The target is NADH-quinone oxidoreductase subunit E from Cetobacterium, or possibly one domain of it. The site considered here is mostly helical, with some loop residues, and mixes aromatic, polar and charged side chains.

Target sequence: MRENFYEELDIFIENLSDKKNDYKILSYVVEELGYIPEEVKRYICKKLDIFPFTLEGTINFYPKLKNSNKKLIKICKGRVCGKKSTEILNYLEKYLNDKDEYVLEIVGCLGRCNKGPNIWIEGDIYSYNTFEDIKKILEDIRRK

Starting design, a 63-residue minibinder: NSEEDEEAEEAARNTREYLAELEQAFRDGKVSEEEYRYTRRRALTPLRSVLRELERRRAARAQ

Structure prediction before any mutation:
Amino acid sequence: MRENFYEELDIFIENLSDKKNDYKILSYVVEELGYIPEEVKRYICKKLDIFPFTLEGTINFYPKLKNSNKKLIKICKGRVCGKKSTEILNYLEKYLNDKDEYVLEIVGCLGRCNKGPNIWIEGDIYSYNTFEDIKKILEDIRRK
Amino acid sequence: NSEEDEEAEEAARNTREYLAELEQAFRDGKVSEEEYRYTRRRALTPLRSVLRELERRRAARAQ
């Protein structure tokens, strides 16, 4: 998750005509992060003063929101990244044997090809060289 | 069109599944009666609207 995500979320909410429109707020979260983290759900409930199940009701009603309940990971497959991307995909599928947590997507470019292969998770781009780099990135994200 | 019908049907299924989860949470004592009643009412309103729209579209297609 980006370091300034909550600041930008607050600005988005402040600019809404209906500041309690949880559908639009959740849609913004999905666009920015690729999924809806549990901590962000709790933040929204507190900000809007609504029950957790009320927010989950909105998520479940809209297929776009429910289908984005899994974490999206994007891996670039450019000329430089191609071989490592294939190896990393195989590793990630094996390591992430719990398929209901992640959805993997192969993309052409993440905009940082000069830094080597890149992975997009929760709105942030990370560069990696080894499987251990990926494991460390994933462990750090899970702790947040 | 059929894509809109599929989305509406999925929304209805998801809401029914969610309402079952909510009811179970209430029976398990995990949610208060106030939260249960409020959440249930809020979910039923759009569900009824979607079901009425699906019925309307099916009737129009039968012509």
């Amino acid at each position: 998750m980006r370091e300034n995500f909550y600041e930008e979320l607050d600005i988005f909410i402040e600019n809404l005509s209906d500041k309690k429109n949880d559908y639009k707020i959740l849609s913004y979260v999905v666009e920015e992060l690729g999924y809806i983290p549990e901590e962000v759900k709790r933040y929204i409930c507190k900000k809007l003063d609504i029950f957790p199940f009320t927010l989950e009701g909105t998520i479940n009603f809209y297929p776009k929101l429910k289908n984005s309940n899994k974490k999206l990971i994007k891996i670039c497959k450019g000329r430089v990244c191609g071989k490592k991307s294939t190896e990393i995909l195989n590793y990630l599928e094996k390591y992430l044997n719990d398929k209901d947590e992640y959805v993997l997507e192969i993309v052409g470019c993440l905009g940082r090809c000069n830094k080597g292969p890149n992975i997009w998770i929760e709105g942030d781009i990370y560069s990696y060289n080894t499987f251990e780099d990926i494991k460390k990135i994933l462990e750090d994200i899970r702790r947040k | 069109n059929s894509e809109e019908d599929e989305e509406a049907e999925e929304a209805a299924r998801n809401t029914r599944e969610y309402l079952a989860e909510l009811e179970q949470a209430f029976r398990d004592g995990k949610v208060s009666e106030e939260e249960y009643r409020y959440t249930r009412r809020r979910a039923l309103t759009p569900l009824r609207s979607v079901l009425r729209e699906l019925e309307r579209r099916r009737a129009a297609r039968a012509q």

Nothing here is measured in a lab: both the structures and the effects on binding are computed predictions. Each candidate carries one mutation in the binder and is compared with the parent, meaning the best design so far.

## Candidate 1: Tyr18Lys

Q: What is the predicted consequence of Tyr18Lys for binding to the target?

A: Reduced binding is predicted. The mutation replaces an aromatic ring in the binder's first helix with a flexible, positively charged chain. Neither the starting design nor this candidate can be placed reliably on the target, so contacts cannot explain the drop. The starting design remains the parent.

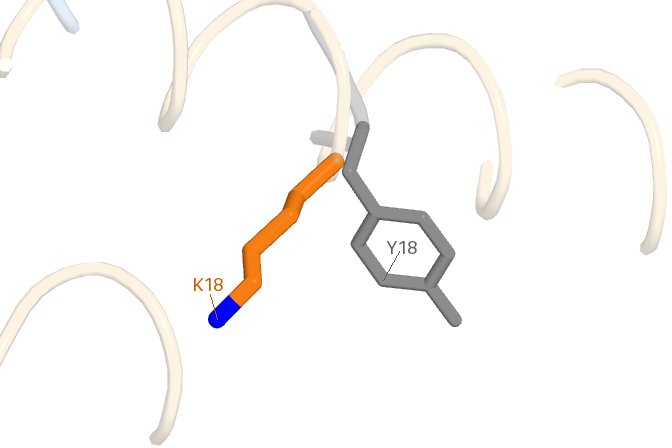
Close-up of Tyr18Lys with the old binder overlaid on the new pose, the old side chain gray and the new one orange; target residues are blue in close-ups, though none is near enough to appear here. Only one of the repeated predictions is pictured each time, with dashes for its possible hydrogen bonds; the discussion ignores those that don't recur across predictions.

## Candidate 2: Tyr38Ile

Q: Does Tyr38Ile make the binder bind the target better?

A: No, predicted binding stays about the same. In the binder's second helix, a branched aliphatic side chain takes the place of a ring and its hydroxyl. The binding arrangement is uncertain with either residue, so this says little about what the position prefers. Tyr38 stays.

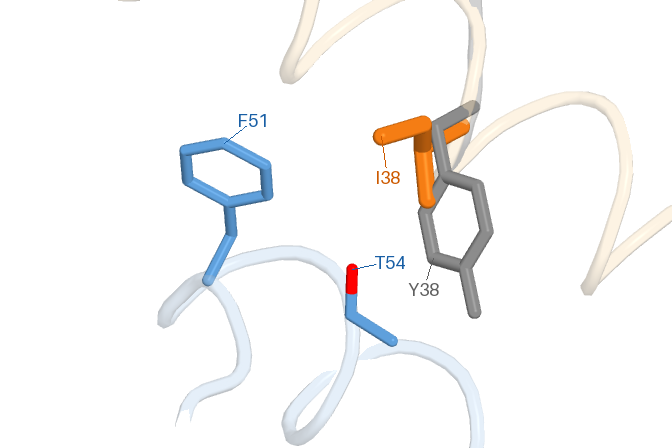
Close-up of Tyr38Ile with the target's Phe51 and Thr54.

## Candidate 3: Tyr18Trp

Q: Can Tyr18Trp be regarded as beneficial for engaging the target?

A: No, it is predicted to be inconsequential. Tryptophan keeps this first-helix position aromatic while enlarging the ring system. Since lysine fares worse, a ring may matter here, although neither design has a dependable pose to support that inference. The mutation is not kept.

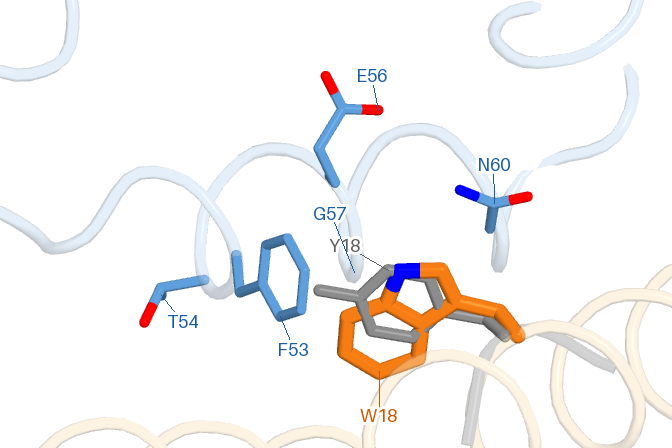
Close-up of Tyr18Trp with the target's Phe53, Thr54, Glu56, Gly57 and Asn60.

## Candidate 4: Leu22Tyr

Q: Could Leu22Tyr give the binder a tighter hold on the target?

A: No, a looser hold is predicted. Binder position 22 lies one turn beyond Tyr18 in the first helix, and tyrosine makes it bulkier and adds a polar tip. Docking is unresolved before and after, so no particular contact accounts for the loss. The parent keeps Leu22.

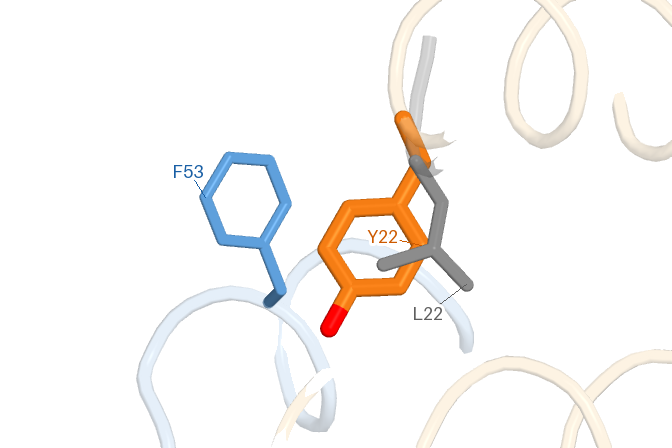
Close-up of Leu22Tyr with the target's Phe53.

## Candidate 5: Leu22Lys

Q: What is the verdict on Leu22Lys: tighter, looser or the same binding?

A: Looser, according to the prediction. Again there are no trustworthy contacts to compare. Lysine and tyrosine are both longer and more polar than leucine, which suggests that this binder position suits a compact, nonpolar side chain. Leu22 stays.

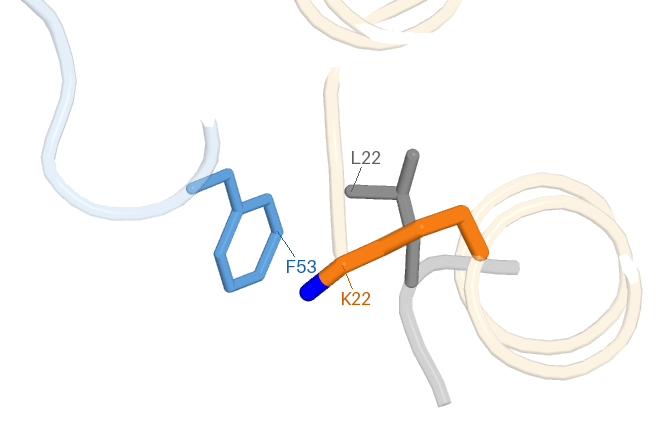
Close-up of Leu22Lys with the target's Phe53.

## Candidate 6: Glu10Lys

Q: How is Glu10Lys expected to affect binding to the target?

A: Enhanced binding is expected. With this charge reversal in the first helix, the binder goes from an uncertain placement to a well-defined one, in which Lys10 just grazes the target's Pro63.

So light a touch hardly explains the gain. One possibility is that a positive charge relieves repulsion within the binder's acidic opening stretch and steadies the helix. Glu10Lys is carried forward, and this candidate becomes the parent.

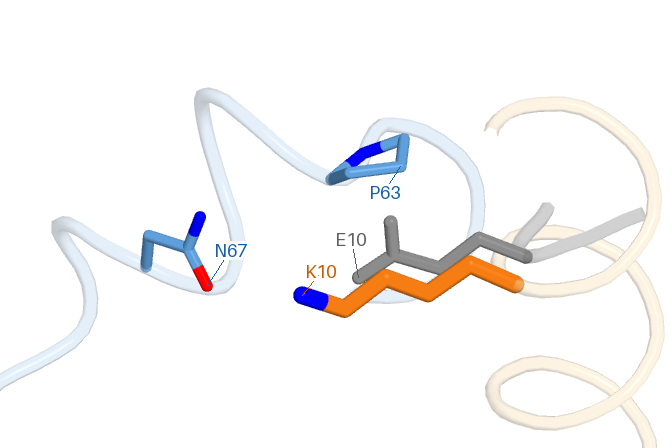
Close-up of Glu10Lys with the target's Pro63 and Asn67.

## Candidate 7: Lys10Ile

Q: Does Lys10Ile improve the binder's grip on the target?

A: No, it is predicted to bind worse. The parent's Lys10 only brushes the target's Pro63, yet with isoleucine the whole placement becomes uncertain. A nonpolar side chain might seem a good partner for proline, but lysine outperforms both isoleucine and glutamate. Its positive charge may be what counts, though the contacts do not show why. Lys10 stays.

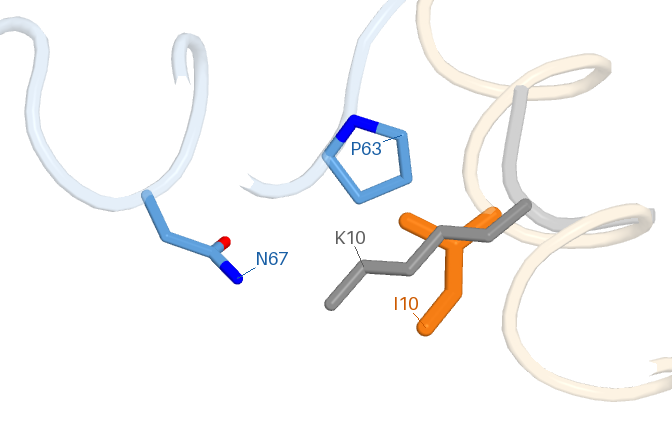
Close-up of Lys10Ile with the target's Pro63 and Asn67.

## Candidate 8: Glu35Leu

Q: Can Glu35Leu be considered beneficial for engaging the target?

A: No, it is predicted to be strongly detrimental. In the parent, Glu35 of the second helix lies against the target's Phe51 and Phe53 and forms a hydrogen bond to the Phe53 backbone. The leucine candidate has no reliable pose.

Leucine could offer nonpolar surface to those rings, but its side chain cannot accept a hydrogen bond. Glutamate may fit because it has both a short hydrocarbon stem and a polar end. The mutation is dropped.

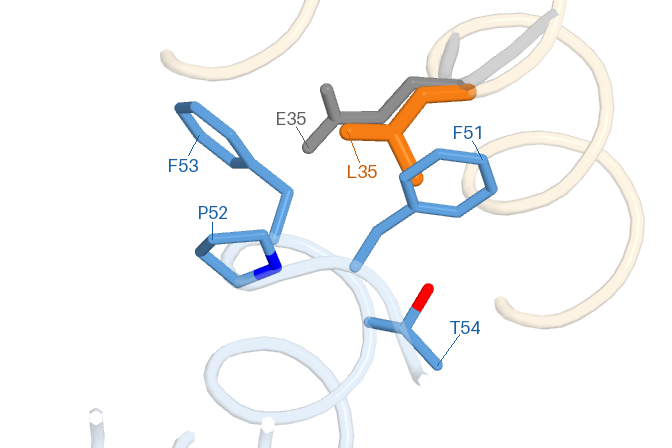
Close-up of Glu35Leu, overlaid on the parent's pose, with the target's Phe51, Pro52, Phe53 and Thr54.

## Candidate 9: Ala11Ser

Q: Could Ala11Ser tighten the binder's hold on the target?

A: Yes, a much tighter hold is predicted. Ala11, in the binder's first helix, rests against the target's Phe61. Ser11 instead makes a hydrogen bond to the backbone of Phe61 and sits against the target's Pro63.

Serine adds a hydroxyl with very little extra bulk. The likely benefit is a directional polar link to the target's main chain, made without pushing the helix away. Ala11Ser joins Glu10Lys in the new parent.

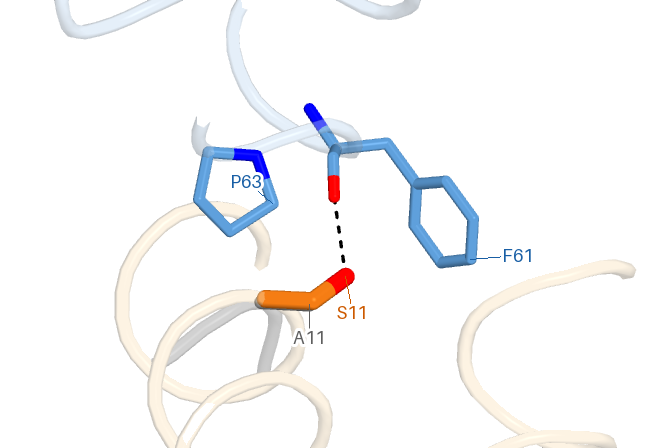
Close-up of Ala11Ser with the target's Phe61 and Pro63.

## Candidate 10: Glu35Met

Q: Is binding with Glu35Met tighter, looser or the same?

A: Far looser, in the prediction. In this parent, the binder's Glu35 still nestles against the target's Phe51 and Phe53, although the backbone hydrogen bond does not appear. With methionine, the binder no longer settles into a clear position.

Methionine is long and flexible and often pairs well with aromatic rings. That it fares as poorly as leucine suggests that reach and nonpolar contact cannot replace the carboxylate. Glu35 stays.

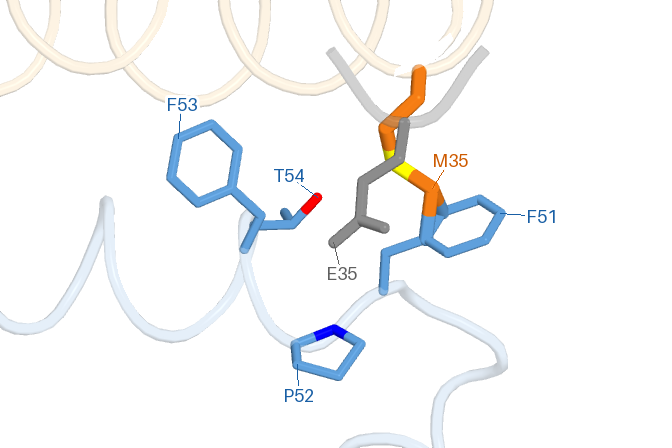
Close-up of Glu35Met with the target's Phe51, Pro52, Phe53 and Thr54.

## Candidate 11: Tyr18Asn

Q: What does Tyr18Asn mean for predicted binding to the target?

A: Greatly reduced binding is predicted. The parent now shows what the binder's Tyr18 does: it lies across the target's Phe53, Glu56, Gly57 and Asn60 and hydrogen-bonds to the Phe53 backbone. With asparagine, no dependable arrangement remains.

Glycine has no side chain, so the target's Gly57 leaves room for a flat ring to lie close to the helix. Asparagine can form hydrogen bonds but is probably too small to cover this patch. The parent keeps Tyr18.

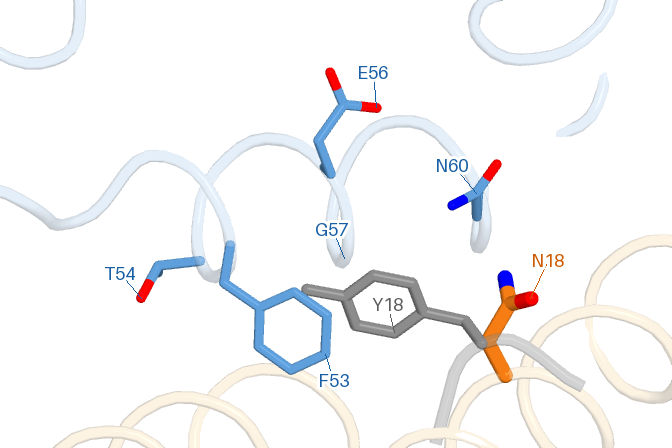
Close-up of Tyr18Asn with the target's Phe53, Thr54, Glu56, Gly57 and Asn60.

## Candidate 12: Thr39Ser

Q: Does Thr39Ser help the binder bind the target?

A: Yes, predicted binding goes up. Thr39, in the binder's second helix, presses against the target's Phe53 and Thr54 and hydrogen-bonds to Thr54. Ser39 keeps the Phe53 contact and that hydrogen bond. It gives up the packing against Thr54 but gains a hydrogen bond to that residue's backbone.

Removing the methyl group plausibly lets the hydroxyl find a better angle in a tight space. Thr39Ser is carried forward into the new parent.

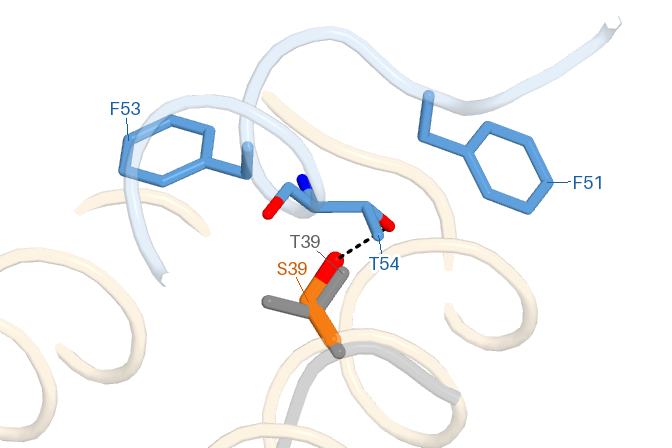
Close-up of Thr39Ser with the target's Phe51, Phe53 and Thr54.

## Candidate 13: Glu35Ser

Q: Can Glu35Ser be counted as a benefit to target engagement?

A: No, it is predicted to be very detrimental. The parent's Glu35 contacts the target's Phe51 and Phe53 and again hydrogen-bonds to the Phe53 backbone. The serine candidate cannot be placed with confidence.

Serine is polar, but short and uncharged. Taken with leucine and methionine, the result suggests that this position needs glutamate's combination of length and a charged, hydrogen-bond-accepting end. The mutation is not kept.

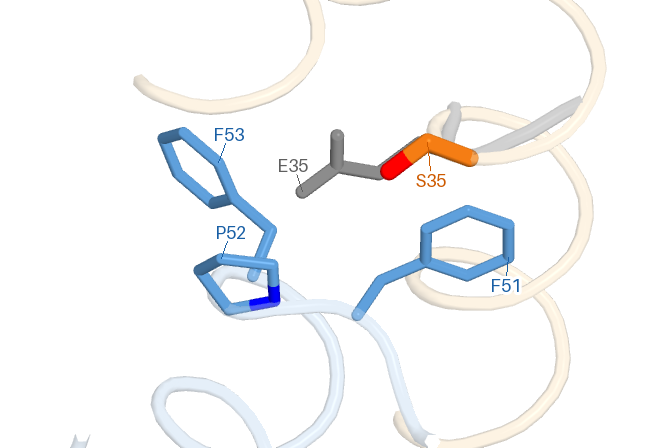
Close-up of Glu35Ser, overlaid on the parent's pose, with the target's Phe51, Pro52 and Phe53.

## Candidate 14: Tyr18Arg

Q: Could Tyr18Arg give the binder a firmer hold on the target?

A: No, a much looser hold is predicted. The parent's Tyr18 covers the target's Phe53, Glu56, Gly57 and Asn60, with its hydrogen bond to the Phe53 backbone. Arginine leaves the binder without a settled pose.

Arginine could in principle pair with the target's Glu56, but like lysine it does worse than tyrosine. Only tryptophan holds level, and that in a design of uncertain placement, so a broad aromatic face seems to be the requirement. Tyr18 stays.

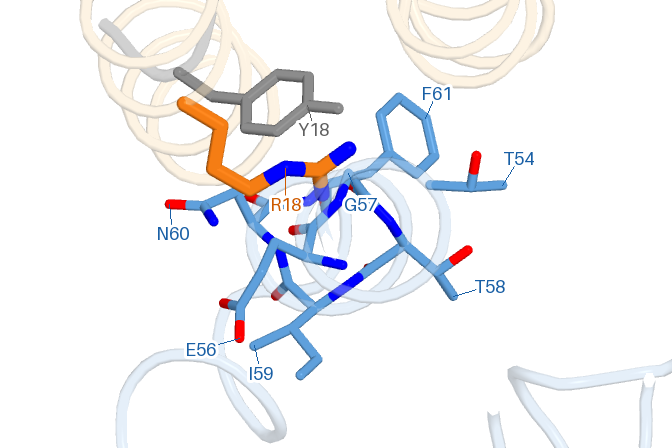
Close-up of Tyr18Arg, overlaid on the parent's pose, with target residues including Thr54, Glu56, Gly57, Asn60 and Phe61.

## Candidate 15: Thr45Glu

Q: What is the verdict on Thr45Glu: tighter, looser or the same?

A: About the same binding is predicted. This position in the binder's second helix makes no lasting contact with the target as either threonine or glutamate. The added charge presumably has little there to attract or repel. The parent is unchanged.

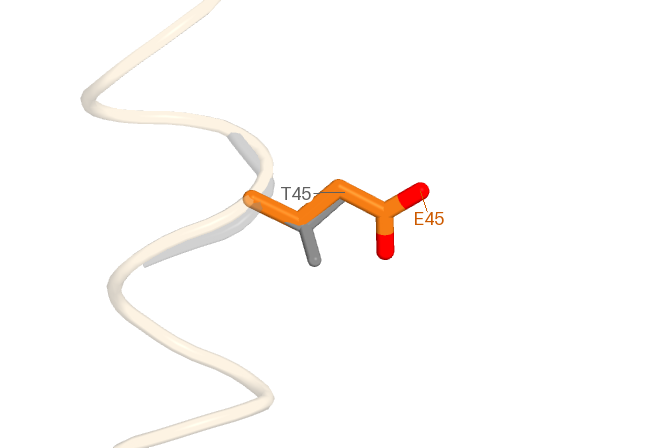
Close-up of Thr45Glu, with no target residue near enough to be drawn.

## Candidate 16: Asn14Asp

Q: What is the expected consequence of Asn14Asp for binding to the target?

A: Essentially unaltered binding is expected. Asn14, in the binder's first helix, leans against the target's Lys66, and the similarly shaped aspartate does the same. A negative charge beside lysine could form a salt bridge, but none appears, which may be why nothing is gained. Asn14 stays.

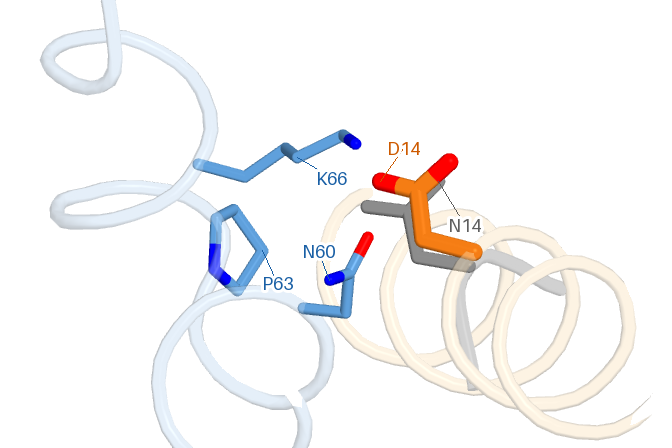
Close-up of Asn14Asp with the target's Asn60, Pro63 and Lys66.

## The resulting design

The best design overall is candidate 12, which carries Glu10Lys, Ala11Ser and Thr39Ser. It is predicted to bind far better than the starting design, and its interface is modelled with confidence.

Final sequence: NSEEDEEAEKSARNTREYLAELEQAFRDGKVSEEEYRYSRRRALTPLRSVLRELERRRAARAQ

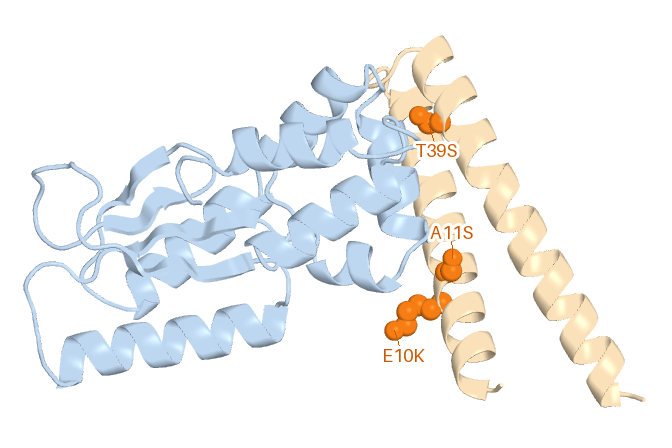
The whole final complex, with the target pale blue, the binder pale orange and the side chains that differ from the start shown as orange spheres.

## What this target wants from a binder

The predictions favor a pair of helices gathered around the target's Phe53, which is contacted by the binder's Tyr18, Leu22, Ala25, Val31, Glu35 and Ser39. Binder position 18 calls for an aromatic ring, position 35 for glutamate, and position 22 for a compact nonpolar residue such as leucine.

They also favor small hydroxyl side chains where the target's backbone is within reach: Ser11 at the target's Phe61, and Ser39 at its Thr54. Lysine is the preferred residue among those tried at binder position 10, beside the target's Pro63.

Other modelled contacts complete the interface. The binder's Arg42 forms a salt bridge with the target's Asp22, its Pro46 and Val50 meet the target's Phe61, and its Glu34 and Tyr38 meet the target's Phe51. Of these, only Tyr38 is varied, and inconclusively.

The predictions argue against lysine, arginine or asparagine at binder position 18, leucine, methionine or serine at 35, tyrosine or lysine at 22, and glutamate or isoleucine at 10. Adding a negative charge at 14 or 45 brings no predicted gain.